Designing a minibinder against a bacterial tRNA methyltransferase

The binder covers a surface of bacterial tRNA (cytidine(34)-2'-O)-methyltransferase made of short helical stretches and several loops, rich in arginine and lysine with nonpolar patches between. It has 81 residues and meets the target through its second helix, the end of its third helix and its tail. All structures and outcomes here are computed, not measured, and real binding may differ.

Target sequence: MHVVLVNPEIPQNTGSIARTCAATRTSLHLVGKVAFDISERAVRRAGLDYWPHVQLSTHKDWEGFTAAINPPRVWLFSKFGERLHYQAEFNEEDALVFGSETKGLGQEFLARFPKEQILRIPIVCAEVRSLNLSNAVSIAVYEARRQLKLDEERCEGATGESKETIR

Starting binder: HLRARVEAIRRQVEEWEGGPIEDWDEVNRAYVEASAVELDILIRADEGEGDPEELAILEEEIRELIRALERLRQLHDPDYY

Backbone model:
Amino acid sequence: MHVVLVNPEIPQNTGSIARTCAATRTSLHLVGKVAFDISERAVRRAGLDYWPHVQLSTHKDWEGFTAAINPPRVWLFSKFGERLHYQAEFNEEDALVFGSETKGLGQEFLARFPKEQILRIPIVCAEVRSLNLSNAVSIAVYEARRQLKLDEERCEGATGESKETIR
Amino acid sequence: HLRARVEAIRRQVEEWEGGPIEDWDEVNRAYVEASAVELDILIRADEGEGDPEELAILEEEIRELIRALERLRQLHDPDYY
Repeated sequence: MHVVLVNPEIPQNTGSIARTCAATRTSLHLVGKVAFDISERAVRRAGLDYWPHVQLSTHKDWEGFTAAINPPRVWLFSKFGERLHYQAEFNEEDALVFGSETKGLGQEFLARFPKEQILRIPIVCAEVRSLNLSNAVSIAVYEARRQLKLDEERCEGATGESKETIR
Repeated sequence: HLRARVEAIRRQVEEWEGGPIEDWDEVNRAYVEASAVELDILIRADEGEGDPEELAILEEEIRELIRALERLRQLHDPDYY
């Protein structure tokens, strides 16, 4: 599973997302312009010691990401999504794509994808217009894990077979 | 230096809380700047630079301003992620 942040702007959110990705063995990709210093020192100051444990990649742009990873499916999270996030059928190598904290993915970028690949996390309270980026990522990652049964405990001993269990 | 950045953000937040907001890009820029200020405060505190009591006060103040900016951003219907 891949989590993709396009033009992330707030290090505290990216650090929180990195923690979730480390905990779930999910690859984290930063695409485009990263508005903050991703050096180890700056990441540690954002209150997150999990950065060394995350499978992190950076890519100059979206085309660089797709050339390097080429995920079988791409799911874009946006308030404009007509499908709810739980209506998608996720696979292990899919990419879950999120935009910046201040501009999202943008309509021009979203227009490049089939509407069926654009997902929305429902917010039922009219006074709440958006979720924190790290919360949105966690909701999406754990719905995908639920569908794929990746959190189910295995009774296998020290076999070393890790693909059937994510810890 | 850090105090001046915190005070500039505070003045912006007070103005926006007091009236209608027309420039939401400016609110978003302040939100990103406030997050950068918080990180800079934490880095200086960890490296033992400056007055620890002053840094603790600034840290509390900037966190309050970040929460205020989050509330202000809820008044807008933007196309975030």

Every mutation is in the binder. Each variant is built on, and compared with, the current lead, which at first is the starting binder.

Q: With serine 35 to leucine and glutamine 74 to tyrosine, does the binder hold onto the target as well as before?

A: No, it is predicted to hold on far less well. Ser35 lay against target Ile10 and Gln12, and Gln74 hydrogen-bonded to the backbone of target Arg129. Both replacements are bulkier, but the variant cannot be placed reliably, so the cause is unclear.

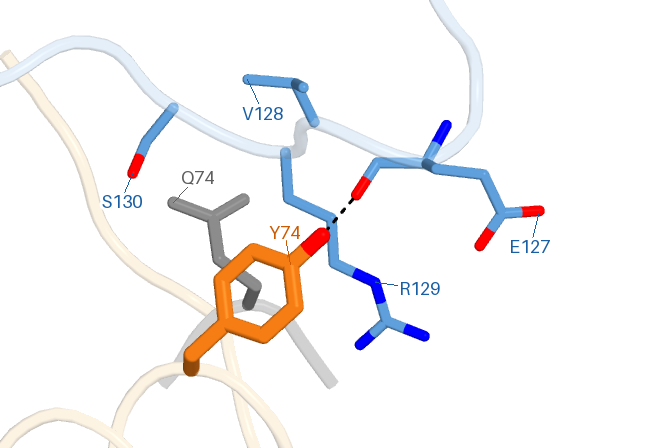
Glutamine 74 to tyrosine near target Val128 and Arg129, with the old side chain gray, the new one orange and target residues blue. Here and below, any dashes link polar atoms that lie close in one sampled model; the text goes by what most predictions agree on, which may be fewer bonds.

Q: After serine 35 to threonine and leucine 39 to lysine, how well does the binder bind?

A: Much less well, the prediction says. No trustworthy pose emerges. Leu39 rested on target Pro11, Arg45 and Ala46, where lysine could be repelled by the arginine, though threonine may also contribute.

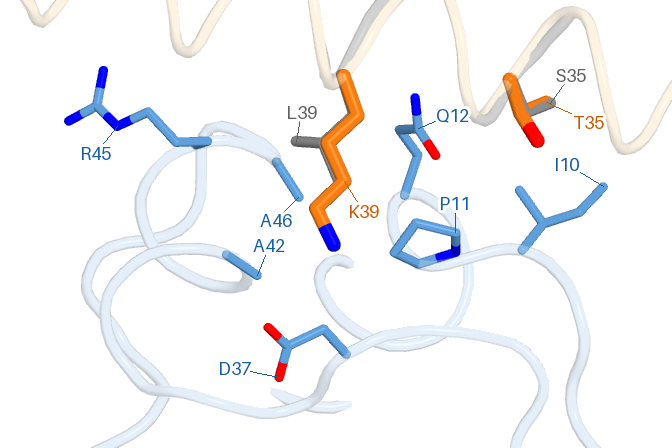
Serine 35 to threonine and leucine 39 to lysine, overlaid on the earlier pose near target Ile10, Pro11 and Arg45.

Q: Could tyrosine 81 to glutamate boost affinity?

A: No, predicted binding stays level. The binder's last residue leaves target Ala136 for Lys79 and Phe80, while binder Asp79 loses that phenylalanine. The tail seems to trade one foothold for another.

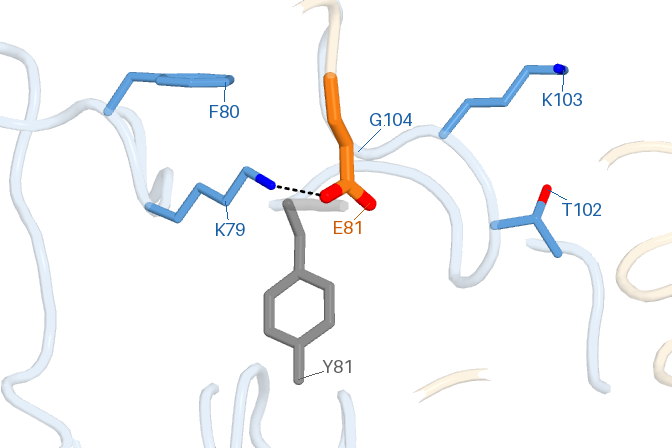
Tyrosine 81 to glutamate near target Lys79 and Phe80, with the old binder overlaid on the new pose.

Q: Plainly, do serine 35 to histidine and histidine 76 to aspartate help or harm binding?

A: They help, by prediction. On the second helix, His35 keeps serine's contact with target Ile10 and backbone hydrogen bond to Gln12, and now also packs against Gln12. In the tail, Asp76 gains a backbone hydrogen bond to target Arg129, although bonds to target Lys79 disappear. Either mutation could be responsible, and both enter the current lead.

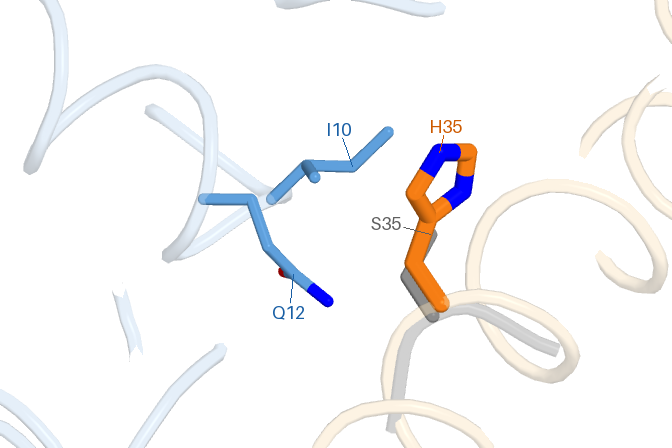
Serine 35 to histidine beside target Ile10 and Gln12.

Q: Does the variant with leucine 39 to tyrosine and proline 78 to glycine still hold on as well?

A: Yes, and it is expected to hold even better. Tyr39 keeps target Pro11 and Ala46, gives up Arg45 and hydrogen-bonds to the backbone of target Asp37. Pro78 only grazed target Lys79 and Arg129, whereas Gly78 bonds to both through its backbone, perhaps because glycine frees the tail to bend. Both mutations carry forward.

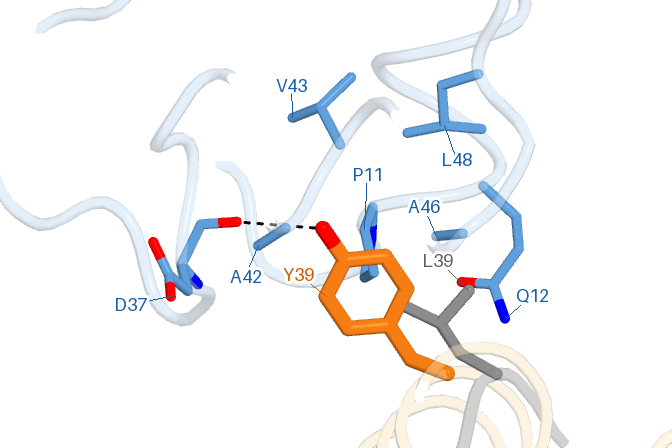
Leucine 39 to tyrosine near target Pro11, Asp37 and Ala46.

Q: How well does the binder bind after isoleucine 43 to tryptophan and aspartate 79 to tryptophan?

A: Far less well, as modelled. Trp43 still reaches target Arg45 and adds Ala42. Trp79 rests on target Lys79 and Phe80 but loses aspartate's hydrogen bonds to target Ser78 and the Lys79 backbone, a plausible cost.

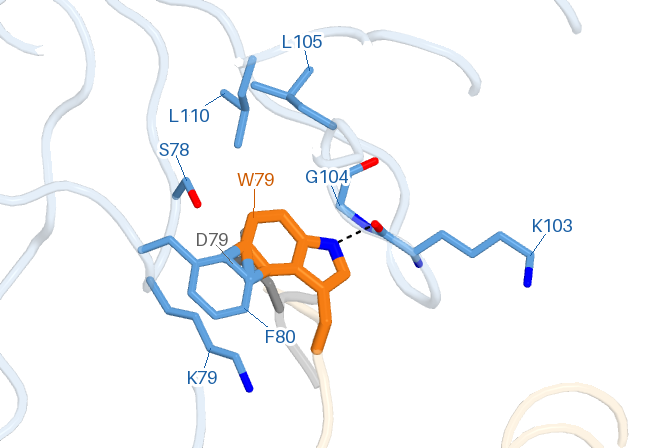
Aspartate 79 to tryptophan beside target Ser78, Lys79 and Phe80.

Q: Could isoleucine 43 to valine strengthen binding?

A: No, computed binding barely moves. Valine lies against target Arg45 as isoleucine did, so the extra carbon seems dispensable.

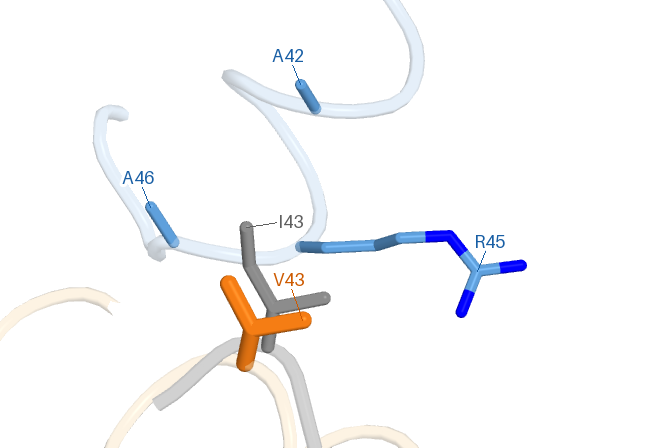
Isoleucine 43 to valine near target Arg45.

Q: Do histidine 35 to glutamine and aspartate 76 to glutamate help or harm?

A: They harm predicted binding greatly. Gln35 keeps histidine's contacts with target Ile10 and Gln12, and position 76 only brushes target Arg129 before and after. Some tail contacts with target Lys79 and Lys103 go while others form, which does not clearly explain so large a drop.

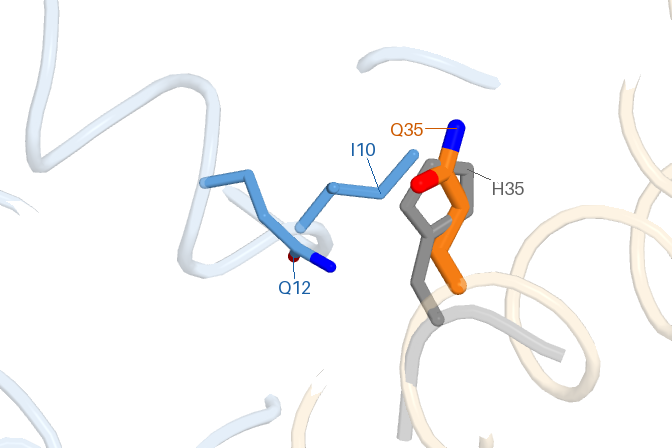
Histidine 35 to glutamine beside target Ile10 and Gln12.

Q: With glutamate 38 to tyrosine and glutamine 74 to aspartate, is the hold as good as before?

A: Yes, it is predicted to be about as good. Tyr38 packs against target Gln12 where glutamate hydrogen-bonded to it, and Asp74 keeps the bond to the backbone of target Arg129. A shorter polar side chain appears able to do that job.

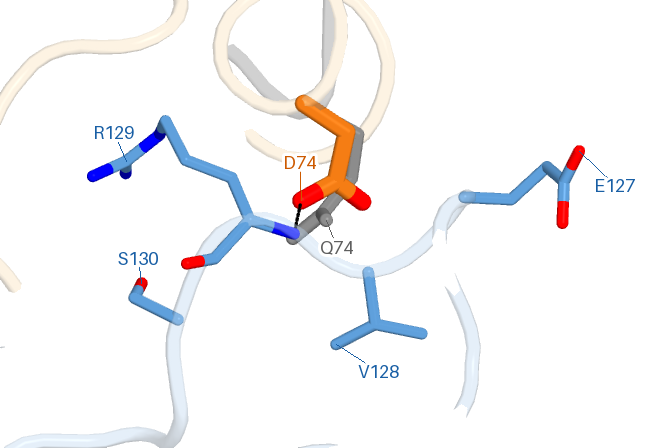
Glutamine 74 to aspartate near target Arg129 and Ser130.

Q: After tyrosine 39 to phenylalanine and isoleucine 43 to leucine, how well does it bind?

A: About as well, by prediction. Without the hydroxyl, position 39 loses its bond to target Asp37 and moves from Pro11 and Ala46 to Arg41 and Arg45. Leu43 shifts from target Arg45 to Arg44. The long arginine side chains may offer alternative places to pack.

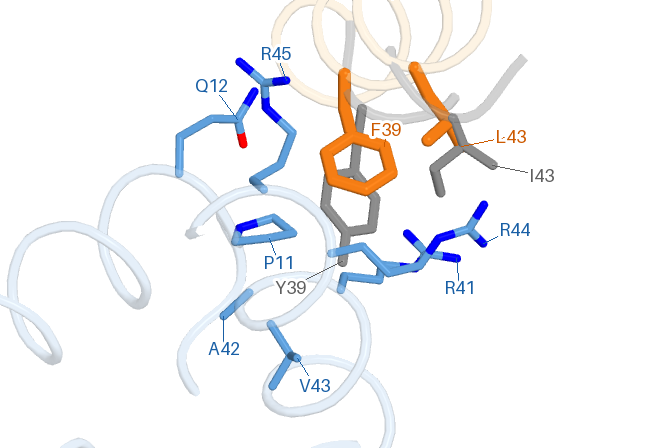
Tyrosine 39 to phenylalanine and isoleucine 43 to leucine near target Arg41, Arg44 and Arg45.

Q: Could glutamate 38 to glutamine and glycine 78 to glutamate raise affinity?

A: No, predicted binding falls sharply. Gln38 preserves the hydrogen bond to target Gln12, but Glu78 loses glycine's backbone bonds to target Lys79 and Arg129, and the tail slips off target Glu101 and Leu133. Backbone shape may matter more here than complementary charge.

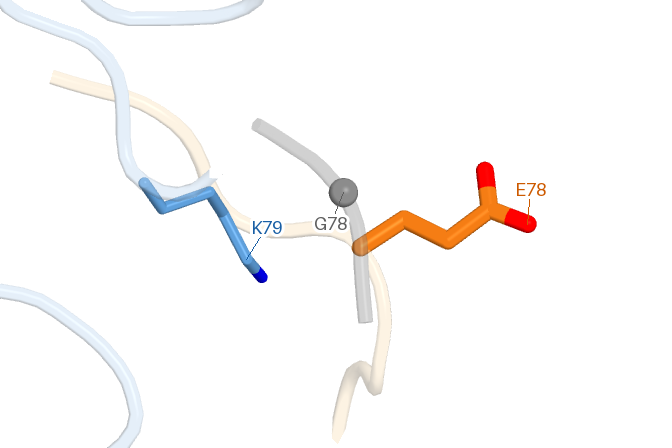
Glycine 78 to glutamate near target Lys79.

Q: Plainly, do tyrosine 31 to histidine and isoleucine 43 to leucine help or harm?

A: They do great harm in the prediction. Tyr31, on the second helix, packed against target Ile10, which the smaller, more polar histidine hardly reaches. Leu43 keeps target Arg45 and was tolerated in an earlier pair, so suspicion falls on position 31.

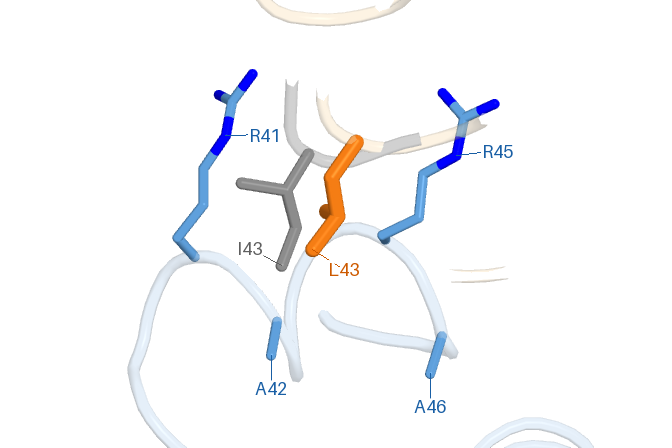
Isoleucine 43 to leucine near target Ala42 and Arg45.

Q: Does the aspartate 76 to serine variant hold on as well as before?

A: Yes, just as well, as modelled. Both residues merely skim target Arg129, suggesting that a negative charge is unnecessary here.

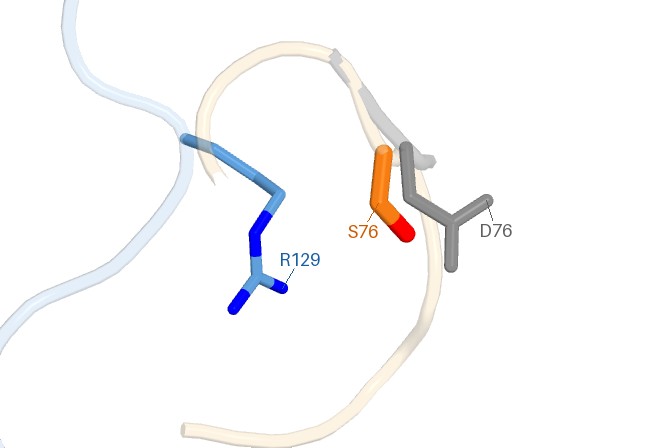
Aspartate 76 to serine near target Arg129.

Q: After tyrosine 39 to leucine, how well does the binder bind?

A: Better, the prediction says. Leucine gives up target Asp37 and Ala46 but keeps Pro11 and regains Arg45. Binder Val32 also gains target Ile10, and binder Leu42 gains Arg45, so the helix may sit more snugly. This variant becomes the current lead. Since it restores the original leucine, the earlier paired gain can be traced to Gly78.

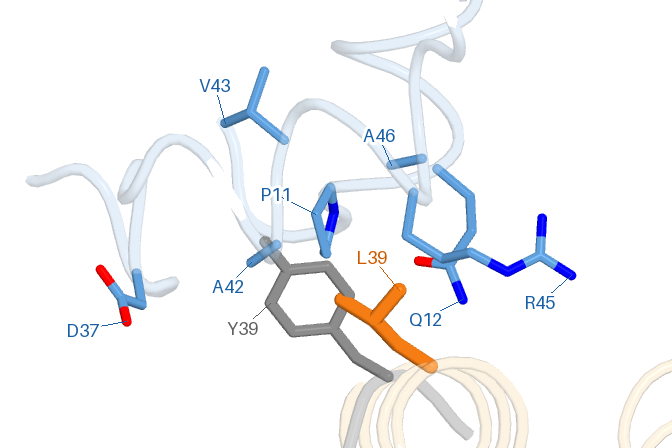
Tyrosine 39 to leucine near target Pro11 and Arg45.

Q: Could arginine 73 to methionine and aspartate 79 to threonine boost affinity?

A: No, expected binding drops steeply. Arg73, on the third helix, sat near the like charge of target Arg129 but hydrogen-bonded to it and to the Glu101 backbone. Met73 loses those bonds, Thr79 loses aspartate's grip on target Ser78, Lys79 and Phe80, and the whole binder shifts. Either lost anchor could account for it.

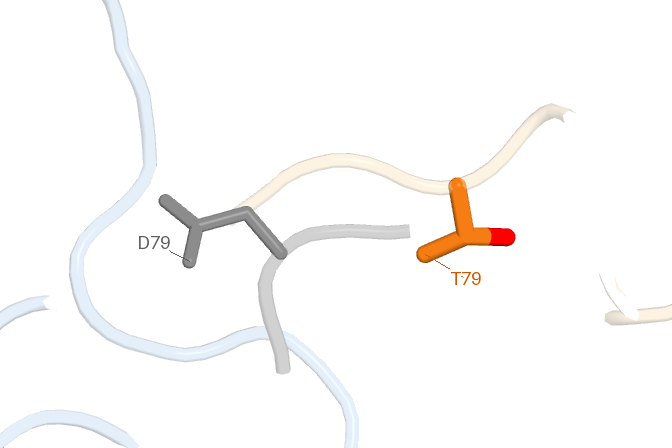
Aspartate 79 to threonine, with the old binder overlaid on the new pose and no target residue near enough to draw.

Q: Do valine 32 to tyrosine and aspartate 46 to methionine help or harm?

A: They harm predicted binding severely. Val32 fitted against target Glu9 and Ile10, and Asp46 formed a salt bridge with target Arg45. Crowding or the lost charge could be responsible, but no dependable pose is found to tell which.

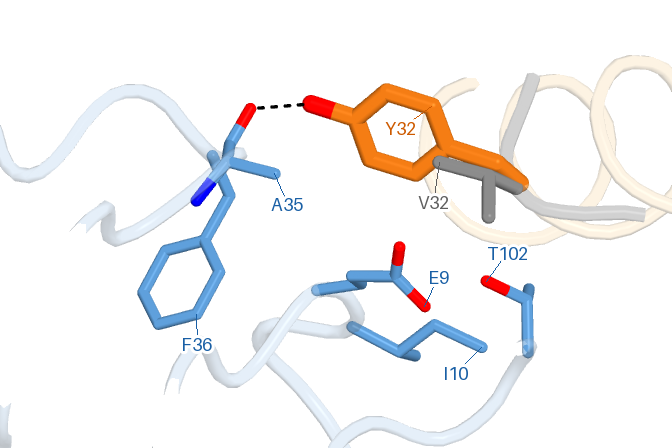
Valine 32 to tyrosine near target Glu9 and Ile10.

Q: Does the leucine 39 to methionine variant hold on as well as before?

A: Yes, about as well, by prediction. Flexible, nonpolar methionine keeps target Pro11 and Arg45 and adds Gln12 and Ala46, while binder Ile43 loses Arg45, perhaps offsetting the gain.

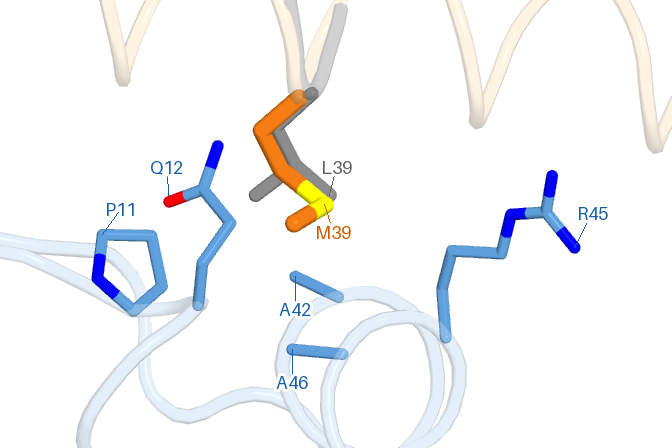
Leucine 39 to methionine near target Pro11, Gln12, Arg45 and Ala46.

Q: After leucine 39 to valine and tyrosine 81 to isoleucine, how well does it bind?

A: Much less well, as computed. Valine seems too short, losing target Arg45 and only grazing Pro11. Ile81 keeps target Leu133 and Ala136 and adds Phe77 and Phe98, but its backbone bond moves from target Glu101 to Leu131. Neither mutation is tested alone.

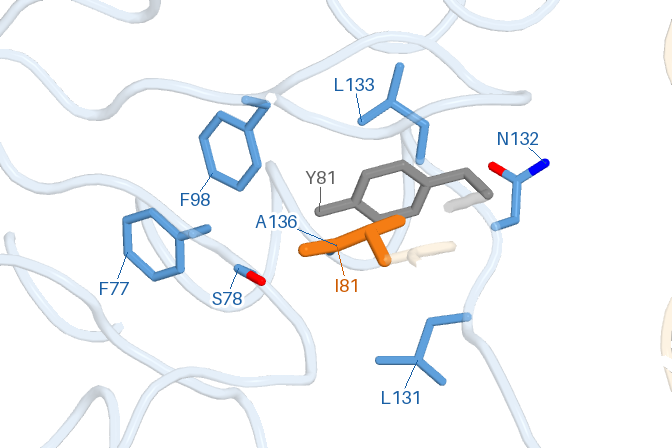
Tyrosine 81 to isoleucine near target Phe77, Phe98, Leu133 and Ala136, with the old binder overlaid on the new pose.

The best design overall carries serine 35 to histidine, histidine 76 to aspartate and proline 78 to glycine. It is predicted to bind far better than the start, with a confidently modelled interface.

Final binder: HLRARVEAIRRQVEEWEGGPIEDWDEVNRAYVEAHAVELDILIRADEGEGDPEELAILEEEIRELIRALERLRQLDDGDYY

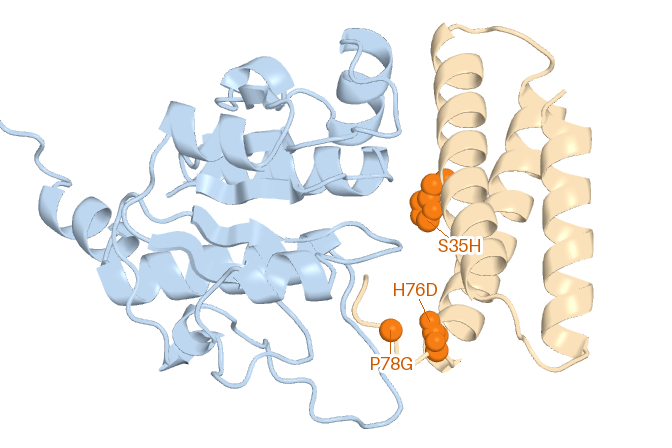
The final complex, with the target pale blue, the binder pale orange and side chains that differ from the start as orange spheres.

Along the second helix, the predictions favor Tyr31, Val32 and His35 around target Ile10, and leucine or methionine at 39 against target Pro11 and Arg45. Position 43 accepts modest aliphatic side chains, while Asp46 and Glu47 pair with target Arg45 and Arg41.

Toward the tail, they favor hydrogen bonding to the target's loops: Arg73 to Glu101, a polar residue at 74 and Gly78 to Arg129, and Asp79 to Ser78 and Lys79. Binder Tyr80 and Tyr81 add packing, though 81 also tolerates glutamate and 76 tolerates serine.

The predictions argue against shrinking 31, enlarging 32, putting lysine or valine at 39, and replacing His35, Asp46, Arg73, Gly78 or Asp79. Each warning comes from paired mutations, so the individual blame remains an inference.